Scientist: The target is an MmcQ/YjbR family DNA-binding protein from Pandoraea.

Target sequence: MPSSIRNSLLWIFDVFERDDTFMHKRMFGAEAAYLNGRQCVAVIDRDPPWDGLLVCTSREHHASLIEEMPALRPHPVLGKWLYIPQSEIEFEAVVERVTKLVLAGDSRIGIEPKPRKPRKSVKKRASSL

Starting binder: QNKALKLLYELFEFSFLQNPELAERYRRFKEAGYYRNFGSEEALDEFQRLLRELEAQNEEFDSFADNAEEYLERELKKLRRQ

Predicted structure:
Amino acid sequence: MPSSIRNSLLWIFDVFERDDTFMHKRMFGAEAAYLNGRQCVAVIDRDPPWDGLLVCTSREHHASLIEEMPALRPHPVLGKWLYIPQSEIEFEAVVERVTKLVLAGDSRIGIEPKPRKPRKSVKKRASSL
Amino acid sequence: QNKALKLLYELFEFSFLQNPELAERYRRFKEAGYYRNFGSEEALDEFQRLLRELEAQNEEFDSFADNAEEYLERELKKLRRQ
Repeated sequence: MPSSIRNSLLWIFDVFERDDTFMHKRMFGAEAAYLNGRQCVAVIDRDPPWDGLLVCTSREHHASLIEEMPALRPHPVLGKWLYIPQSEIEFEAVVERVTKLVLAGDSRIGIEPKPRKPRKSVKKRASSL
Repeated sequence: QNKALKLLYELFEFSFLQNPELAERYRRFKEAGYYRNFGSEEALDEFQRLLRELEAQNEEFDSFADNAEEYLERELKKLRRQ
């Protein structure tokens, strides 16, 4: 067990562990879940607005997801992500609904990481390699 | 004080500190925050440069980082309109 602050929301990922495509990455202060190579959700146990479940989506899906789960709101920093703080009364219910959508492969949740375009900053100096 | 911004900067701190080319720049950036607002144009500019350089060294670019860059760009535009 690391001696650093442990993310107390990691239990949210328990339902993903049976999915063969599940991978999680630890970031500073956050844990992100990937299914089928898509970044789907993150959990953070810090101060608001970094204190709950973050749902990786795009802006065109905000209205339909919020209609289904009215306690979700756009994240104030990560504007394409939706967010519910763990202090919300509906937190556990929204977590359950979101994780079911993710496991079902709902097309509104999950963004494939993009390959970074290589900078050709050495194209004039690449002759030395 | 912009608490959301400060926490955003700290989310990437571990990655910066493990990067030999960026670690000292990141430490200076964080130290300067004690004298200047982390939401200042200078702070947003420097963090944007740090993040772009960190990501240039990675083969992948996830939604988390993409949204952080988008946020920084919007905040810079707001400051420049004033």

All structures and binding changes here are computed, not measured, and reflect how a model judges each variant's interface.

The first candidate is F61S. What happens to the binder's loop, where Phe61 rests against the target's Arg116 and forms a backbone hydrogen bond with its Lys114?

Colleague: Binding is predicted to strengthen greatly, making this the reference. Ser61 keeps that bond and adds another to the Lys114 backbone, which may steady the loop. The binder's Phe64 also gains contact with the target's Ile44 and Trp50.

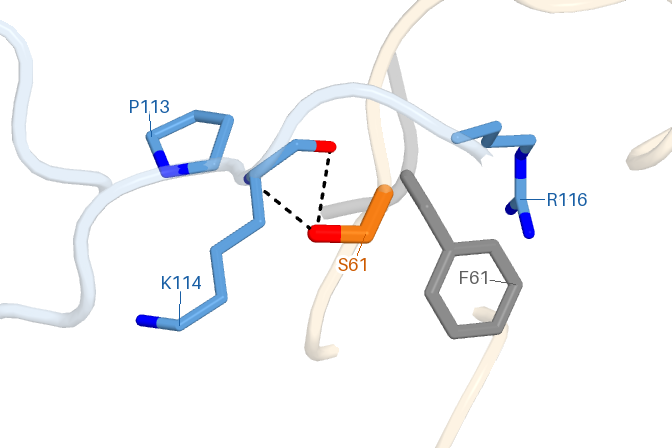
F61S near the target's Pro113, Lys114 and Arg116, with the old side chain gray, the new one orange and target residues blue. Each close-up shows one of several predicted models, with close polar atoms joined by dashes; only those that persist from model to model count as bonds in the text.

Scientist: What about E60K with E70K? Glu60 meets the target's Pro113 and Arg116 backbone, while Glu70, in helix 4, forms a salt bridge with its Lys80.

Colleague: The pair is computed to be highly unfavorable. Lys60 lies against the target's Lys114, Lys70 finds no steady partner, and the binder shifts, losing hydrogen bonds to the target's Gln39 and Trp81. Adding positive charge near basic residues is a plausible cause.

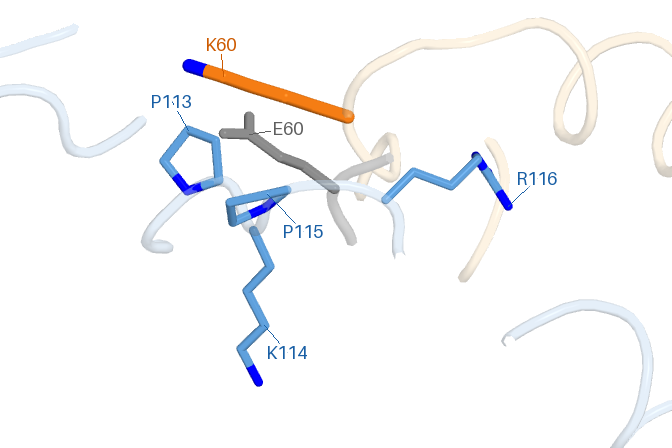
E60K beside the target's Pro113, Lys114, Pro115 and Arg116.

Scientist: And N67Q? In helix 4, Asn67 touches the target's Leu78, Lys80 and Trp81 and hydrogen-bonds to the backbone of Gly79 and Lys80.

Colleague: It is predicted to weaken binding. Gln67 still touches Leu78 and Lys80, but the hydrogen bonds and Trp81 contact disappear as the binder moves. The longer amide seems poorly placed in this setting.

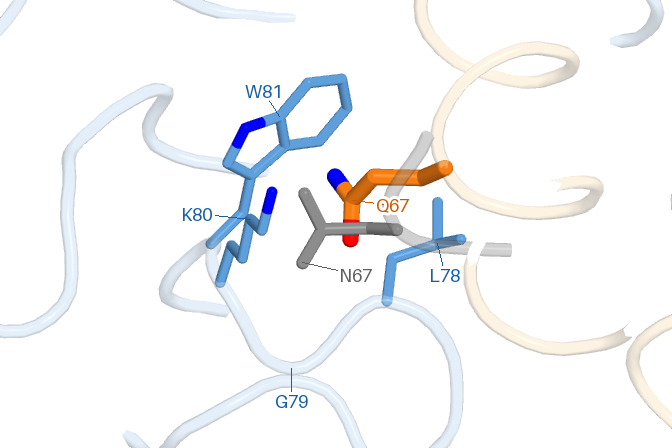
N67Q with the target's Leu78, Gly79, Lys80 and Trp81.

Scientist: How do E60Y and S61W fare? The original pair holds the target's Pro113, Lys114 and Arg116.

Colleague: They are predicted to weaken binding sharply. Tyr60 only grazes that stretch, while Trp61 keeps the backbone bond and reaches the target's Lys117. The binder's Asp62 and Ser63 lose hydrogen bonds to the target's Gln39 and Trp81, so two adjacent rings may distort the loop.

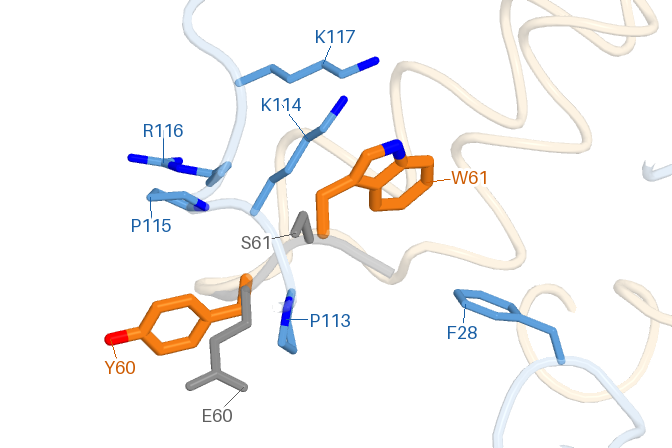
S61W and E60Y near the target's Phe28 and Pro113 through Lys117, with the old binder laid onto the new pose.

Scientist: Take A4L with E10L, in helix 1. Ala4 contacts the target's Pro49 and hydrogen-bonds with its Trp50 through backbone, while Glu10 brushes its Arg46.

Colleague: That is computed to be very unfavorable, and the model cannot place the binder reliably. Leucine might crowd Ala4's spot, or the lost acid might matter, but the two effects can't be separated.

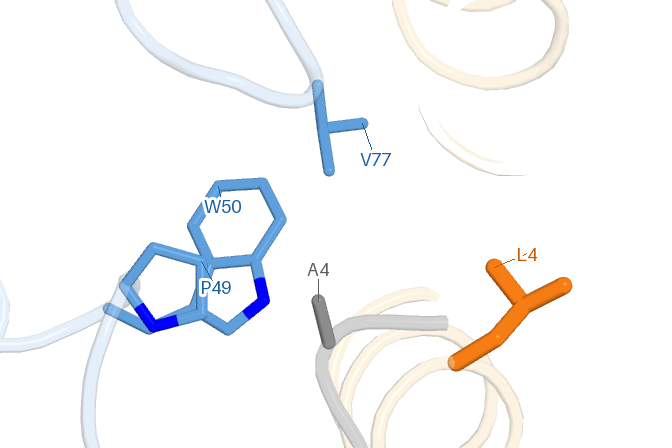
A4L near the target's Pro49, Trp50 and Val77, with the variant laid onto the earlier pose.

Scientist: What if E10V accompanies F14L? Besides Glu10's light contact, that changes a helix 1 ring resting on the target's Phe28.

Colleague: Predicted binding weakens greatly, with no dependable binding arrangement. Losing aromatic contact could contribute, though both this candidate and the previous one remove Glu10.

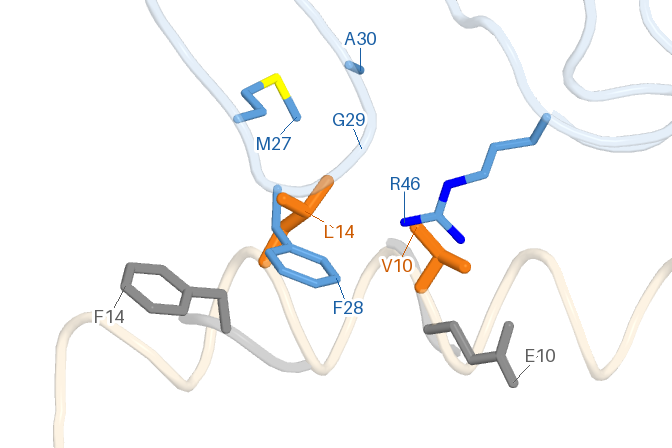
F14L and E10V near the target's Met27 through Ala30 and Arg46, with the variant laid onto the earlier pose.

Scientist: Then F14P with D62G? Phe14 meets the target's Phe28, and Asp62, in the loop, hydrogen-bonds to its Gln39.

Colleague: This is computed to be strongly unfavorable, and the binder's position becomes uncertain. Proline can disrupt a helix, and glycine has no side chain to offer Gln39.

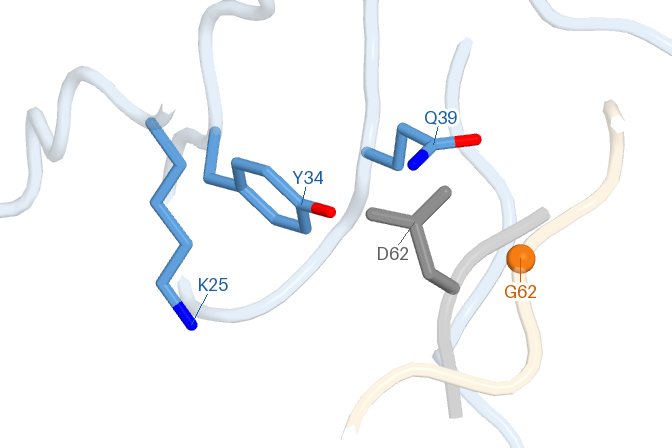
D62G near the target's Lys25, Tyr34 and Gln39.

Scientist: What does D62G do alone, at that same Gln39 contact?

Colleague: It is predicted to weaken binding severely, again leaving no reliable placement, so the proline isn't needed for such a loss. Asp62 probably anchors the loop, and glycine's flexibility may compound the missing bond.

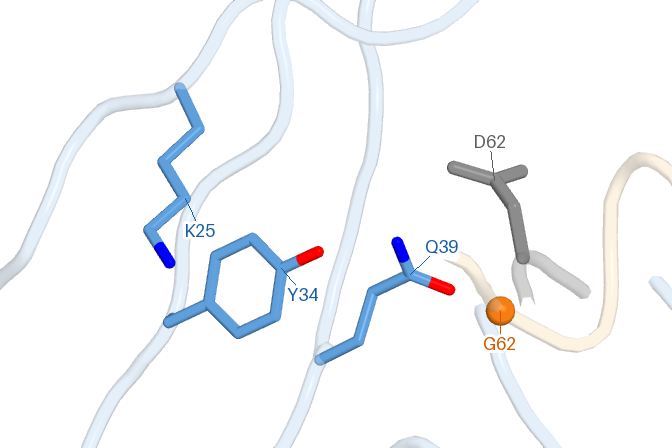
The single substitution D62G, with the target's Lys25, Tyr34 and Gln39.

Scientist: And A68W? Ala68, in helix 4, only skims the target's Leu78.

Colleague: The substitution is computed to be deeply unfavorable, and no convincing complex emerges. There is probably too little room for an indole ring.

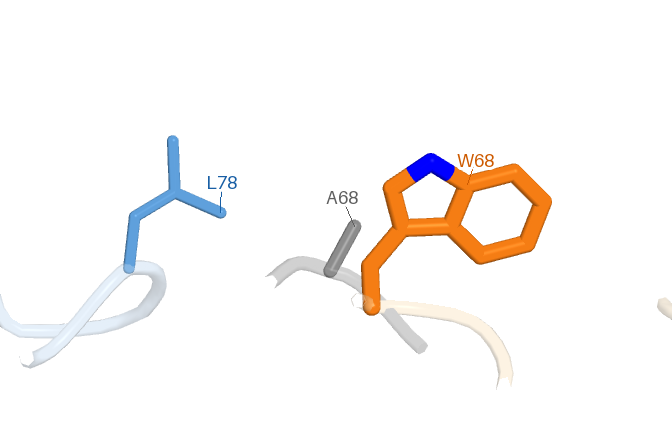
A68W beside the target's Leu78.

Scientist: Consider L8Q with E53K. Leu8, in helix 1, lies against the target's Trp50 and Val77, while Glu53, in helix 3, has no lasting partner.

Colleague: Binding is predicted to weaken substantially, so the reference still carries only F61S. Gln8 keeps Val77 but loses Trp50, Lys53 makes no steady contact, and the binder shifts. A polar amide likely suits this hydrophobic patch poorly, although the charge reversal could contribute.

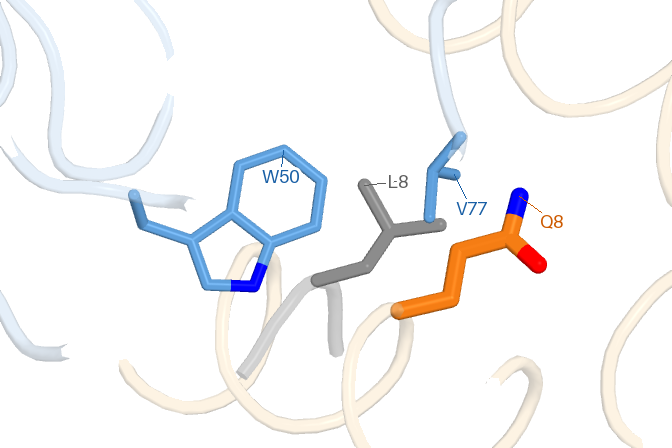
L8Q with the target's Trp50 and Val77.

Scientist: What about E53H with E55V, both in helix 3? Glu53 is free of steady contacts, but Glu55 has a salt bridge and a hydrogen bond with the target's Arg116.

Colleague: Predicted binding is essentially unchanged, and neither is kept. His53 stays unengaged and Val55 hardly reaches Arg116, suggesting the salt bridge is dispensable here.

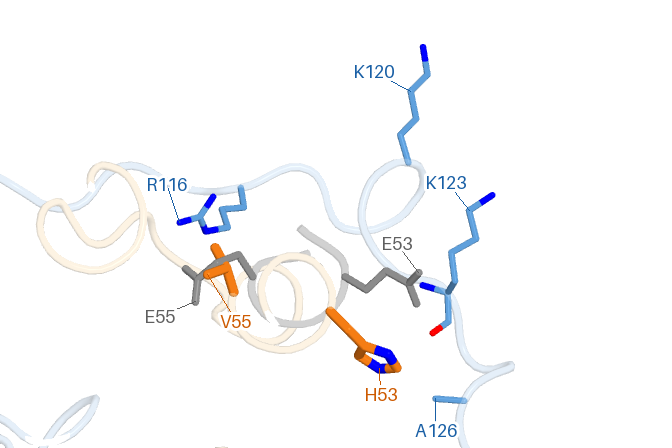
E55V and E53H with the target's Arg116, Lys120, Lys123 and Ala126.

Scientist: How about L7K with L51F? Leu7, in helix 1, touches the target's Asp47 and Trp50, while Leu51, in helix 3, makes no steady target contact.

Colleague: Together they are predicted to strengthen binding, and both join the reference. Lys7 hydrogen-bonds to the backbone of the target's Pro48, and the binder's Leu11 gains contact with the target's Phe28 and Arg46. Phe51 has no stable target partner. Lysine may suit the loop around acidic Asp47, but neither substitution is isolated.

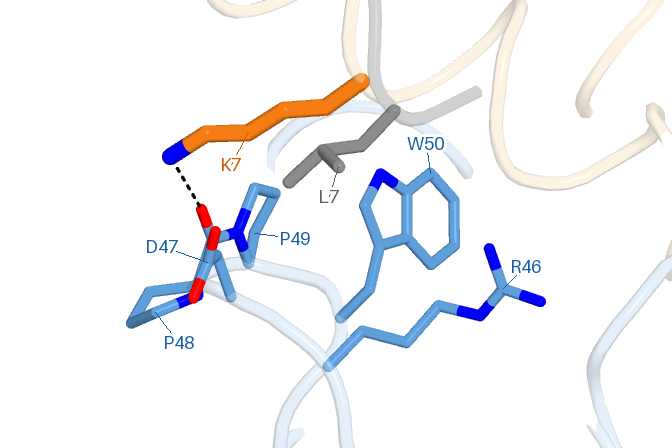
L7K near the target's Arg46, Asp47, Pro48, Pro49 and Trp50.

Scientist: Now N67Q with A68V? Asn67 still engages the target's Leu78 through Trp81, and Ala68 grazes its Leu78.

Colleague: The combination is computed to be favorable and becomes the reference. This time Gln67 keeps the hydrogen bonds to the Gly79 and Lys80 backbone, though not the Trp81 contact, while Val68 only brushes Leu78. Valine or the substitutions at 7 and 51 may position glutamine better, but the contacts don't explain the gain.

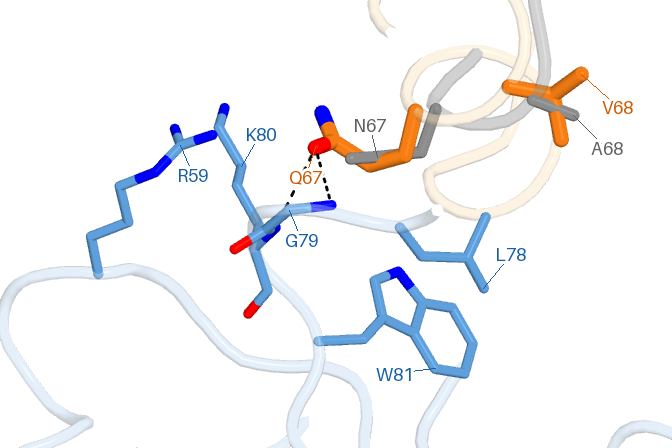
N67Q and A68V with the target's Arg59 and Leu78 through Trp81.

Scientist: What does F12L do? Phe12, in helix 1, sits against the target's Phe28.

Colleague: It is computed to be about neutral, so the reference stands. Leu12 maintains the contact, and the binder's Phe51 now reaches Phe28 too. Hydrophobic bulk seems sufficient here without a ring.

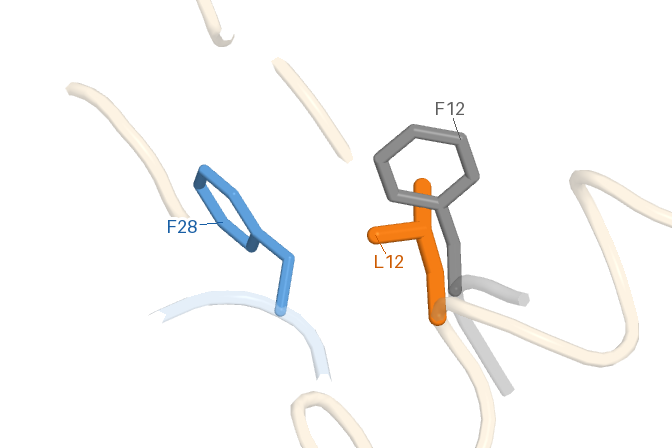
F12L beside the target's Phe28.

Scientist: And L11F with E60Q? Leu11, in helix 1, touches the target's Gly29 and Trp50, and Glu60 its Pro113.

Colleague: Predicted binding hardly moves, and the pair is left out. Phe11 adds contacts with the target's Phe28, Ile44 and Arg46, and Gln60 stays on Pro113. The binder's Glu10 loses its hydrogen bond with Arg46, which may offset the extra packing.

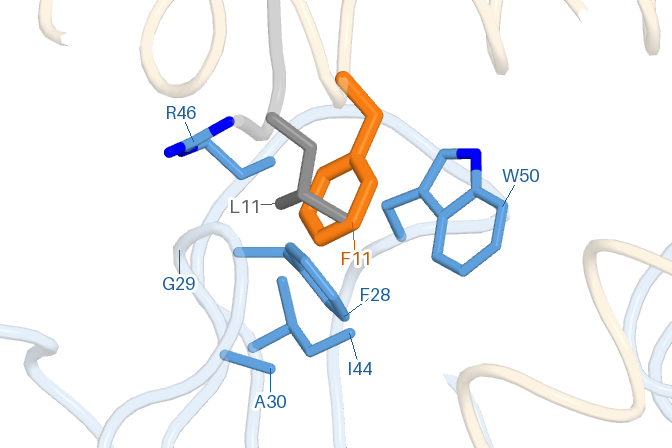
L11F among the target's Phe28, Gly29, Ala30, Ile44, Arg46 and Trp50.

Scientist: What about F12W with S61Y? Phe12 meets the target's Phe28, and Ser61 now has just its backbone bond to the target's Lys114.

Colleague: There is little predicted change, so neither is adopted. The binder shifts, with Trp12 still on Phe28 and Tyr61 only skimming Lys114 and Arg116. Renewed contacts between the binder's Ala4 and the target's Pro49 and Trp50 may compensate. A ring at 61 can apparently be tolerated.

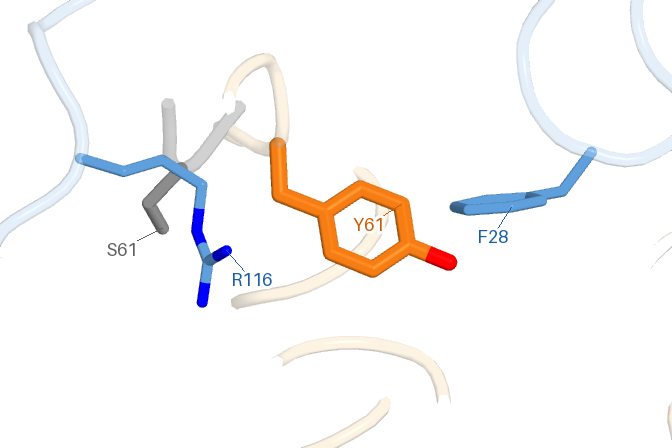
S61Y near the target's Phe28 and Arg116, with the old binder laid onto the new pose.

Scientist: Which design is best overall?

Colleague: The one carrying L7K, L51F, F61S, N67Q and A68V. It has a confidently modelled interface and is predicted to bind far more strongly than the starting binder.

Final sequence: QNKALKKLYELFEFSFLQNPELAERYRRFKEAGYYRNFGSEEALDEFQRLFRELEAQNEESDSFADQVEEYLERELKKLRRQ

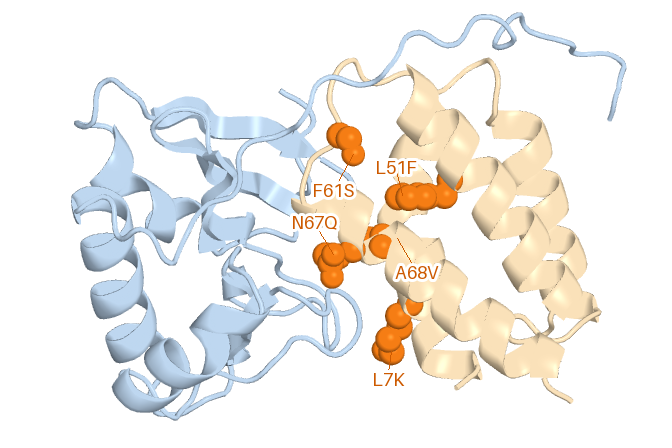
The final complex, with the target pale blue, the binder pale orange and side chains that differ from the start as orange spheres.

Scientist: What does this target want from a binder?

Colleague: The predictions favor hydrophobic side chains at binder positions 8, 11, 12 and 64, covering the target's surface around Phe28 and Trp50, with some freedom of size at 11 and 12. They favor a polar anchor, with the binder's Asp62 and Ser63 bonding to the target's Tyr34, Gln39 and Trp81. Serine at 61 is preferred over phenylalanine, its backbone pairing with the target's Lys114. Position 67 suits an amide that reaches the target's Gly79 and Lys80 backbone, glutamine being favored only alongside Val68, Lys7 and Phe51.

The clearest things to avoid are glycine at 62 and tryptophan at 68. Paired substitutions also caution against lysines at 60 and 70, adjacent rings at 60 and 61, glutamine at 8, and hydrophobic replacements for Glu10, though no single residue can take the blame in those cases.